Client: What is the target, and where does the binder sit?

Consultant: It is an OmpR/PhoB-type domain-containing protein from Arcobacteraceae, possibly just one domain of it. A nanobody's CDR2 and CDR3 loops meet a site made mostly of helices and loops. Every structure and binding outcome here is a computer prediction, not a measurement.

Client: Here are the sequences, each numbered sequentially rather than by an antibody scheme.

Target: MYYFDSKTITFNNCVVALTKKELEVLDILCKNINKNISYEYLKDIVWINKNISDSTVQNVVSRLKKKLDDINIENISNFGYVLKK

Starting nanobody: QVQLQESGGGLVQAGGSLRLSCAASGRTSSIIAMGWFRQAPGKEREFVAAINFLFDTIKYVDSVKGRFTISRDNSKNTVYLEMNSLKPEDTAVYYCGATTVLPKSISDIRALWYWGQGTQVTVSS

Structure prediction before any mutation:
């Protein structure tokens, strides 16, 4: 069961199987609806700046989009992503 | 855990309008989506419109786009369905649904919905 509030999304209430990285990215985007989130911010928070490529982040976001039909994540060229309302 | 109460159904002539309301009670802080489904006699329940509260997205079935508007009032845990330009084929029992589990799609009737009792909408020629 999800307890949705302004802070967290619990993993155990998701019908769709999301990986830990997918949940961490999703959580950041959902807390920042309509705000641009950089690749570097995602790398710092989710991967703890382990020198991963932009394509690693892109793959996680791509899987989120495929797994969740209702989500509107837009790519911001040369910057990152935004979850749009 | 979640209880839903629909209201606003009735009999209306084609071209007319109705506004449905659905008030949620119980563990409402765990609701992540609410919406409307409908069931005509002899048919399966079908998706009409819903709001995903987690992503702030709205979806409609194609046959109601431009005629129906779904909205919410966060302070009352209530969703509304404003139905305009009603047609006889809109005749059905309209069910409010709410889910506490993130589905792949809020248009999927197979998601884990709590259901209201339904409200009858009848559109005469």
């Amino acid at each position: 069961m999800y307890y949705f509030d302004s802070k967290t999304i619990t993993f155990n209430n998701c019908v769709v199987a999301l990986t830990k990285k997918e949940l961490e990215v999703l959580d950041i985007l959902c807390k920042n609806i309509n705000k641009n989130i950089s690749y570097e911010y995602l790398k710092d928070i989710v991967w703890i700046n382990k020198n991963i490529s932009d394509s690693t982040v892109q793959n996680v976001v791509s899987r989120l989009k495929k797994k969740l039909d209702d989500i509107n994540i837009e790519n911001i060229s040369n910057f990152g992503y935004v979850l749009k309302k | 855990q979640v209880q839903l109460q629909e209201s606003g159904g009735g009999l209306v002539q084609a071209g007319g309008s109705l506004r449905l309301s659905c008030a949620a009670s119980g563990r409402t802080s765990s609701i992540i989506a609410m919406g409307w489904f409908r069931q005509a006699p002899g048919k399966e329940r079908e998706f009409v419109a819903a709001i995903n509260f987690l992503f702030d997205t709205i979806k409609y079935v194609d046959s109601v786009k431009g005629r129906f508007t779904i909205s919410r009032d966060n302070s009352k845990n209530t969703v509304y369905l404003e139905m305009n330009s009603l047609k006889p084929e809109d005749t059905a029992v309209y069910y409010c649904g709410a889910t506490t589990v993130l589905p792949k799609s809020i248009s999927d009737i197979r998601a884990l919905w709590y259901w209201g009792q339904g409200t009858q909408v009848t559109v005469s020629s």

What does L102W+L112Y do in CDR3?

Consultant: It is predicted to bind better and becomes the parent sequence, our best so far. The binder's Leu102 lay against the target's Cys14 and Leu68. In a shifted pose, Trp102 reaches Val16, Leu18, Leu23, Leu26 and Leu68, and its backbone hydrogen bond moves from Val15 to Val16. A broad ring plausibly suits this hydrophobic patch. Position 112 makes no lasting contact either way, though a contribution cannot be excluded.

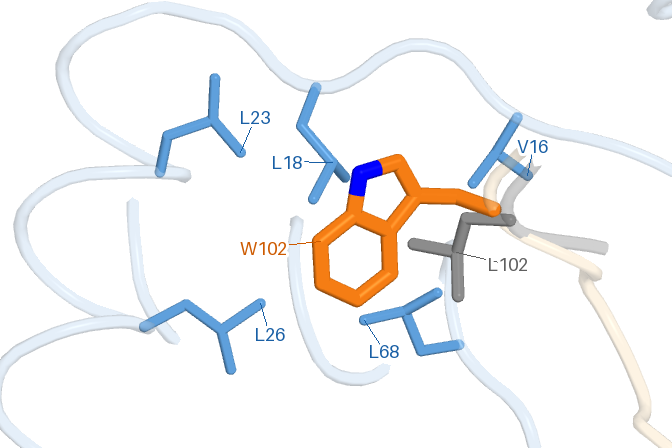
L102W near target Val16, Leu18, Leu23, Leu26 and Leu68, with the old side chain gray, the new one orange and target residues blue. Only one of the repeated predictions is pictured each time, with dashes for its possible hydrogen bonds; some don't hold up in repeat predictions, and the text doesn't count them.

Client: And W102L+Y112E?

Consultant: That mutant ranks lower. The pose shifts, and Leu102 keeps only target Leu68 from the patch, losing the backbone bond to Val16. Glu112 merely grazes Asn13. Reduced hydrophobic coverage is the likely cost, but the substitutions are not separated.

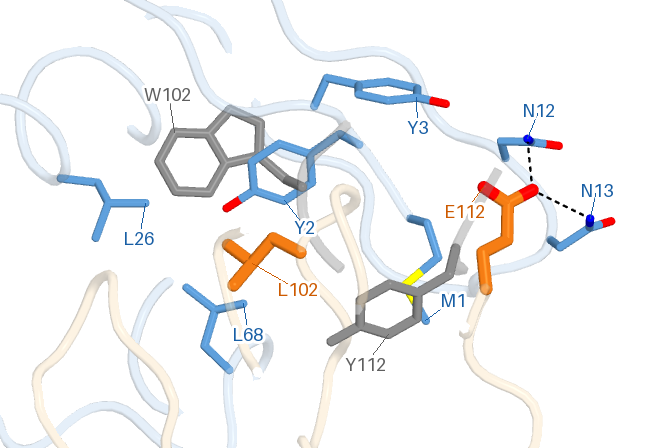
W102L+Y112E near target Asn12, Asn13, Leu26 and Leu68.

Client: What about S105R, also in CDR3?

Consultant: It is expected to help, and joins the parent sequence. Ser105 only brushed the target's Asp69 and Asp70, whereas the long, positive Arg105 rests against Asp69 and forms a salt bridge. That apparently outweighs the lost bridge between binder Lys59 and Asp70.

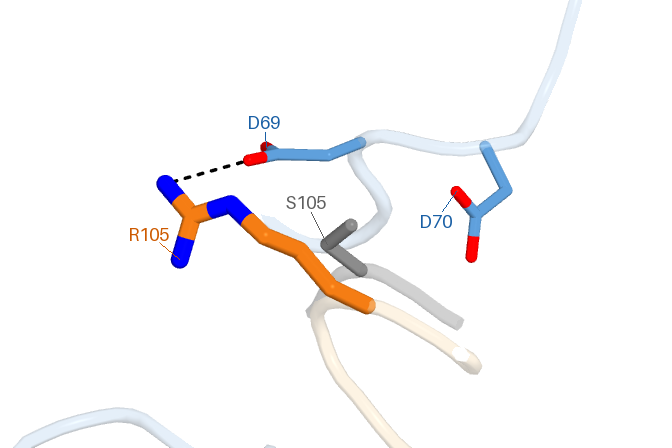
S105R beside target Asp69 and Asp70.

Client: How does L54T+R105Y fare?

Consultant: It is predicted to bind far worse, with no reliable pose. Tyrosine lacks the charge that paired Arg105 with target Asp69. Leu54, in CDR2, had only skimmed Cys30 and Ile33, so I suspect position 105, without being able to clear the threonine.

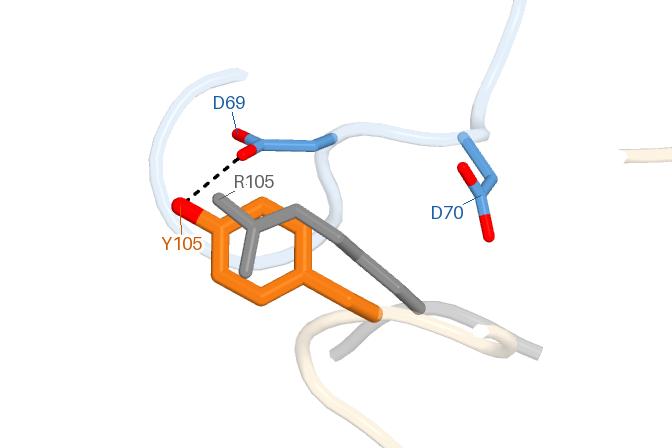
R105Y with target Asp69 and Asp70.

Client: What of V101L in CDR3?

Consultant: It is predicted to be harmless but no improvement, so valine stays. Both side chains lean on target Val15, and the extra carbon finds no new partner.

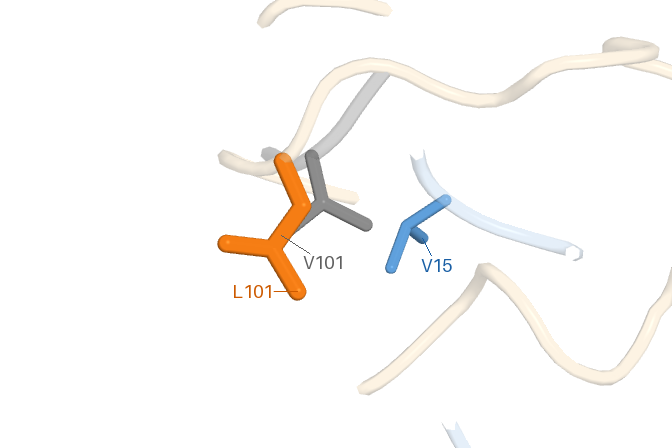
V101L next to target Val15.

Client: And F55W+P103S?

Consultant: The pair is computed to be strongly unfavorable, leaving no trustworthy pose. In CDR2, Phe55 nestles among the target's Cys30, Asp70, Ile71 and Leu83, where tryptophan may be too bulky. Pro103 hardly touches the target, but its rigid ring could shape CDR3. Either change might be responsible.

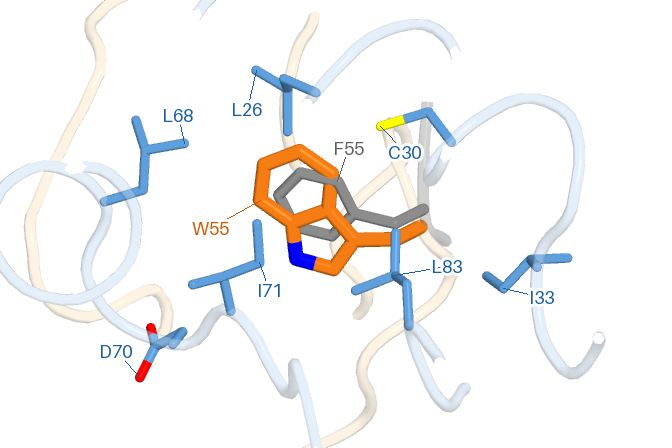
F55W among target Cys30, Asp70, Ile71 and Leu83.

Client: What does R105N do?

Consultant: It ranks much lower, and the binder's placement becomes uncertain. Short, neutral asparagine cannot reproduce the salt bridge to target Asp69. Serine lacked that bridge too, yet held a pose, so charge alone does not explain the size of the drop.

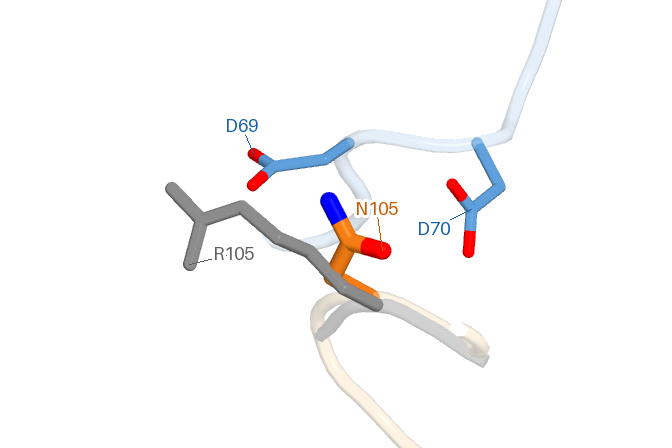
R105N beside target Asp69 and Asp70.

Client: How about L54M+D56G in CDR2?

Consultant: This mutant is predicted to bind better and is the new parent sequence. The contacts don't explain why. Met54 brushes target Cys30 and Ile33 just as leucine did, Gly56 gives up Asp56's salt bridge to Lys85, and binder Trp102 loses its packing against Val16. Glycine might let the loop turn more easily, but neither substitution can take the credit alone.

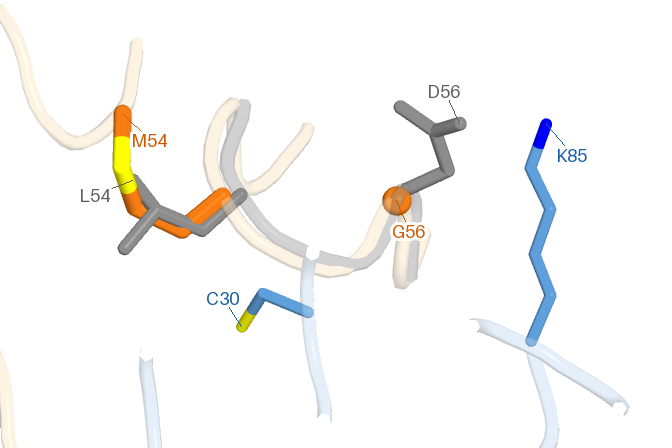
L54M+D56G near target Cys30 and Lys85.

Client: And M54L+R105S?

Consultant: Together they are expected to hurt. Position 54 stays at the fringe, near target Cys30, while Ser105 loses the salt bridge to Asp69. Binder Lys59 regains its bridge to Asp70, apparently without compensating. This fits the earlier gain from arginine, although methionine's removal may contribute.

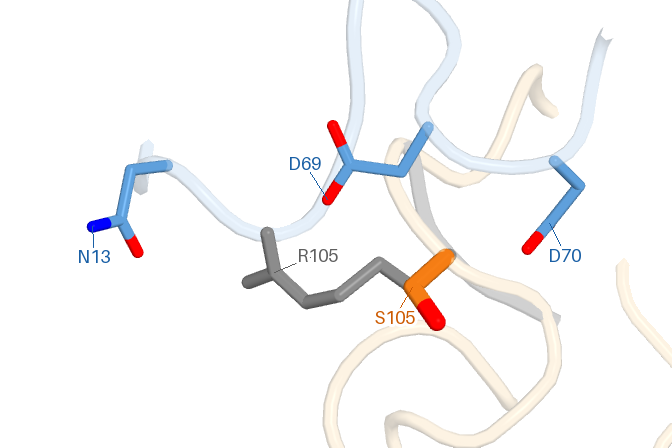
R105S with target Asn13, Asp69 and Asp70.

Client: What happens with F55Q?

Consultant: It is predicted to be very harmful. Gln55 only grazes the target's Cys30, Asp70, Ile71 and Leu83, where the ring sat snugly. Binder Thr57 also loses its hydrogen bond to Asp70's backbone, and both it and Ile106 stop packing there. A polar amide seems a poor filler for this largely hydrophobic pocket.

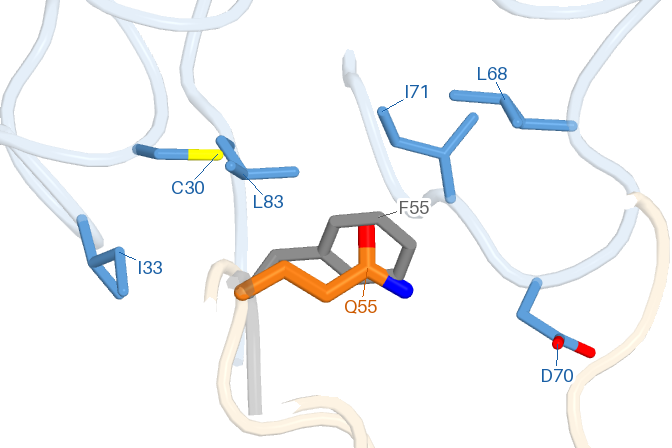
F55Q among target Cys30, Asp70, Ile71 and Leu83.

Client: And G56D+K104N?

Consultant: That ranks far lower. In CDR3, Lys104 lies against target Val16 and Asp69, forms a salt bridge with Asp69 and hydrogen-bonds to Lys66's backbone. Asn104 loses all of this, keeping the main-chain bonds to Cys14 and Asp69 and adding a bond to Lys67's backbone. Asp56 recovers its bridge to Lys85, but it also undoes part of an earlier gain, so both may cost something.

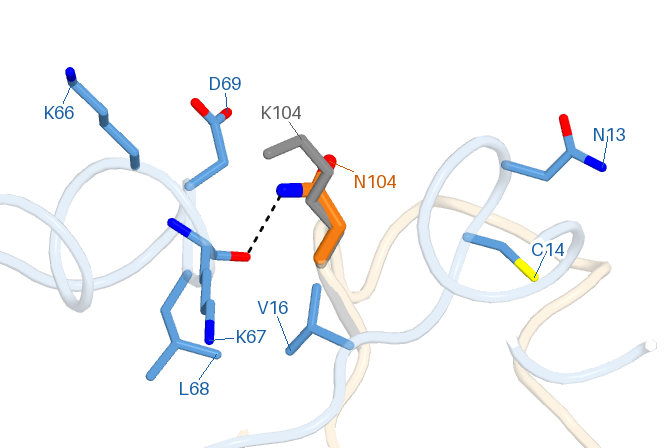
K104N near target Cys14, Val16, Lys66, Lys67 and Asp69.

Client: What about K104D?

Consultant: Predicted binding is much worse, and no dependable pose emerges. A short, negative side chain replaces the lysine that paired with target Asp69, probably turning attraction into repulsion.

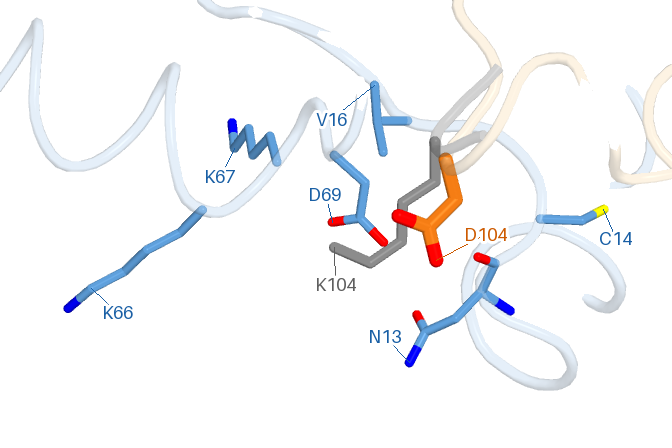
K104D with target Val16, Lys66 and Asp69.

Client: And K104S?

Consultant: It is computed to be unfavorable, though less severely. Like asparagine, Ser104 keeps the main-chain bonds and reaches target Lys67's backbone, but loses the salt bridge, the packing and the bond to Lys66. As a lone substitution, it shows that the lysine side chain itself matters to the prediction.

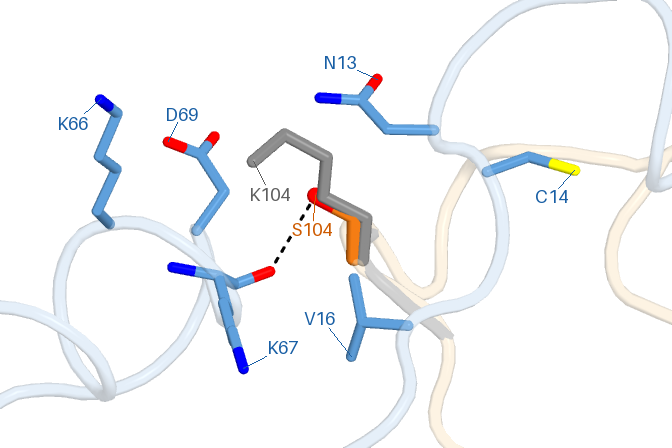
K104S near target Cys14, Val16, Lys66, Lys67 and Asp69.

Client: How does N52D+K104R do?

Consultant: It is expected to hurt badly. Arg104 keeps the bridge to target Asp69 and adds backbone partners in Asn13 and Lys67, yet binder Phe55 and Thr57 lose contacts with Asp70. Position 52, in CDR2, has no stable contact before or after, but it touched Asp70 in the starting design, so a negative charge there may be repelled. Arginine's share is unclear.

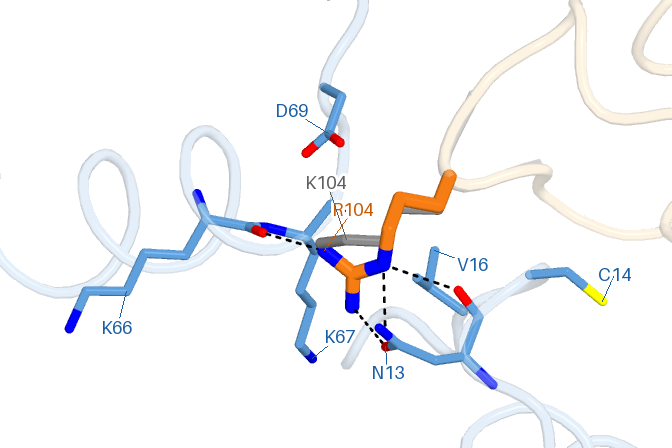
K104R near target Asn13, Val16, Lys66, Lys67 and Asp69.

Client: And W102L+K104R?

Consultant: This one is predicted to bind worse. Arg104 again pairs with target Asp69, but trades packing on Val16 for Lys67. Leu102 holds Leu18 and Leu68 and picks up Val16, yet misses Leu26, while binder Phe55 slips off Leu83. The smaller side chain at 102 may be the cost, since arginine is never assessed alone.

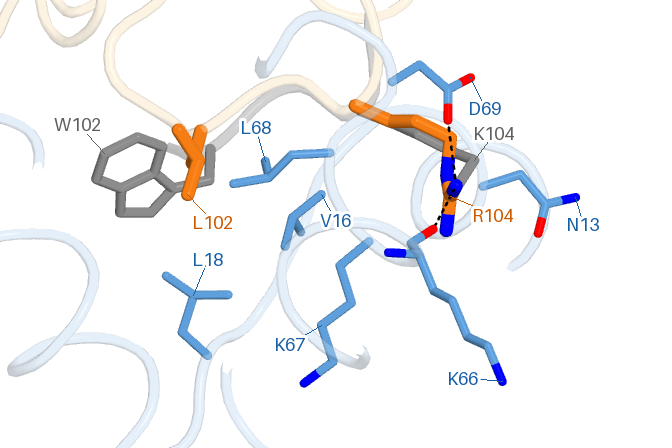
W102L+K104R with target Val16, Leu18, Lys67, Leu68 and Asp69.

Client: What about F55L+V101Y?

Consultant: It ranks about level, and the parent sequence stands. Leu55 loses target Cys30 but keeps Asp70, Ile71 and Leu83, while Tyr101 rests on Val15 as valine did. Set beside glutamine, this suggests that hydrophobicity matters more than aromaticity at 55, unless tyrosine masks a loss.

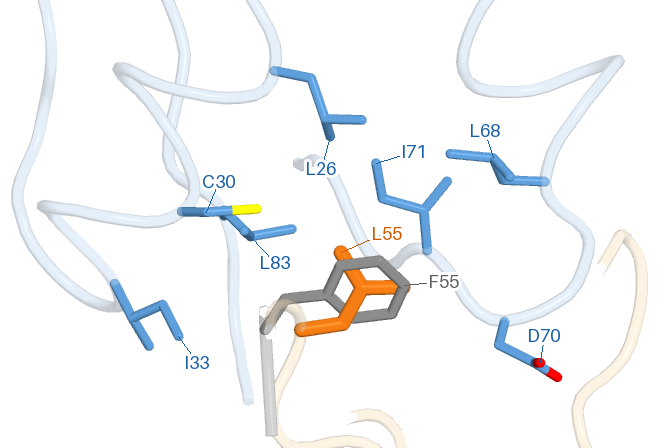
F55L among target Cys30, Asp70, Ile71 and Leu83.

Client: And R110L+W113Q in CDR3?

Consultant: The pair is predicted to be neutral and is not kept. Leu110 lies against target Cys14 as arginine did, suggesting that this contact needs no charge. Binder Ala111 also comes to touch Cys14, and position 113 has no persistent contact either way.

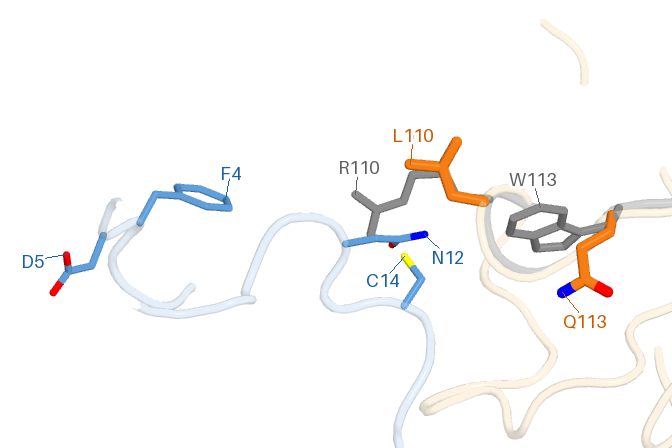
R110L+W113Q near target Phe4, Asp5, Asn12 and Cys14.

Client: Which design comes out best overall?

Consultant: The one carrying L54M+D56G+L102W+S105R+L112Y. It is predicted to bind far better than the start, with a confidently modelled interface.

Final nanobody: QVQLQESGGGLVQAGGSLRLSCAASGRTSSIIAMGWFRQAPGKEREFVAAINFMFGTIKYVDSVKGRFTISRDNSKNTVYLEMNSLKPEDTAVYYCGATTVWPKRISDIRAYWYWGQGTQVTVSS

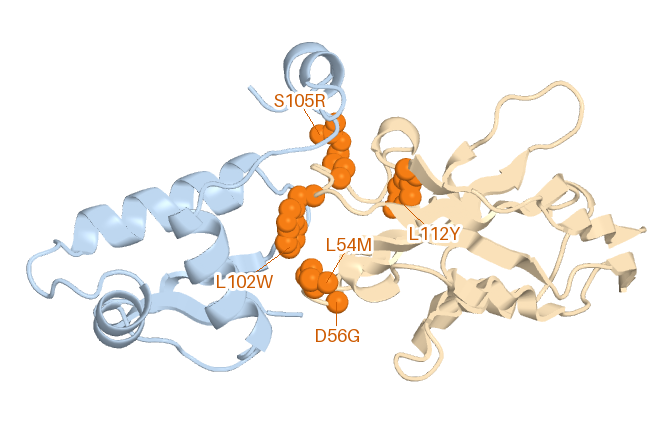
The whole final complex, with the target pale blue, the binder pale orange and side chains that differ from the start as orange spheres.

Client: So what does this target want from a binder?

Consultant: The predictions favor two hydrophobic anchors and positive charge toward the target's Asp69. One anchor is binder Trp102, covering Leu18, Leu26 and Leu68. The other is phenylalanine, or perhaps leucine, at 55, against Ile71 and Leu83. Lys104 and Arg105 supply the charge, while Thr57 and Ile106 hold Asp70 through hydrogen bonds and packing. Met54 and Gly56 are favored as a pair, and positions 101, 110 and 113 look tolerant.

The predictions argue against glutamine at 55, short neutral residues at 104 or 105, and aspartate at 104. Leucine at 102, arginine at 104, tyrosine at 105, tryptophan at 55, aspartate at 52 and replacing Pro103 also merit caution, though that evidence comes only from paired substitutions.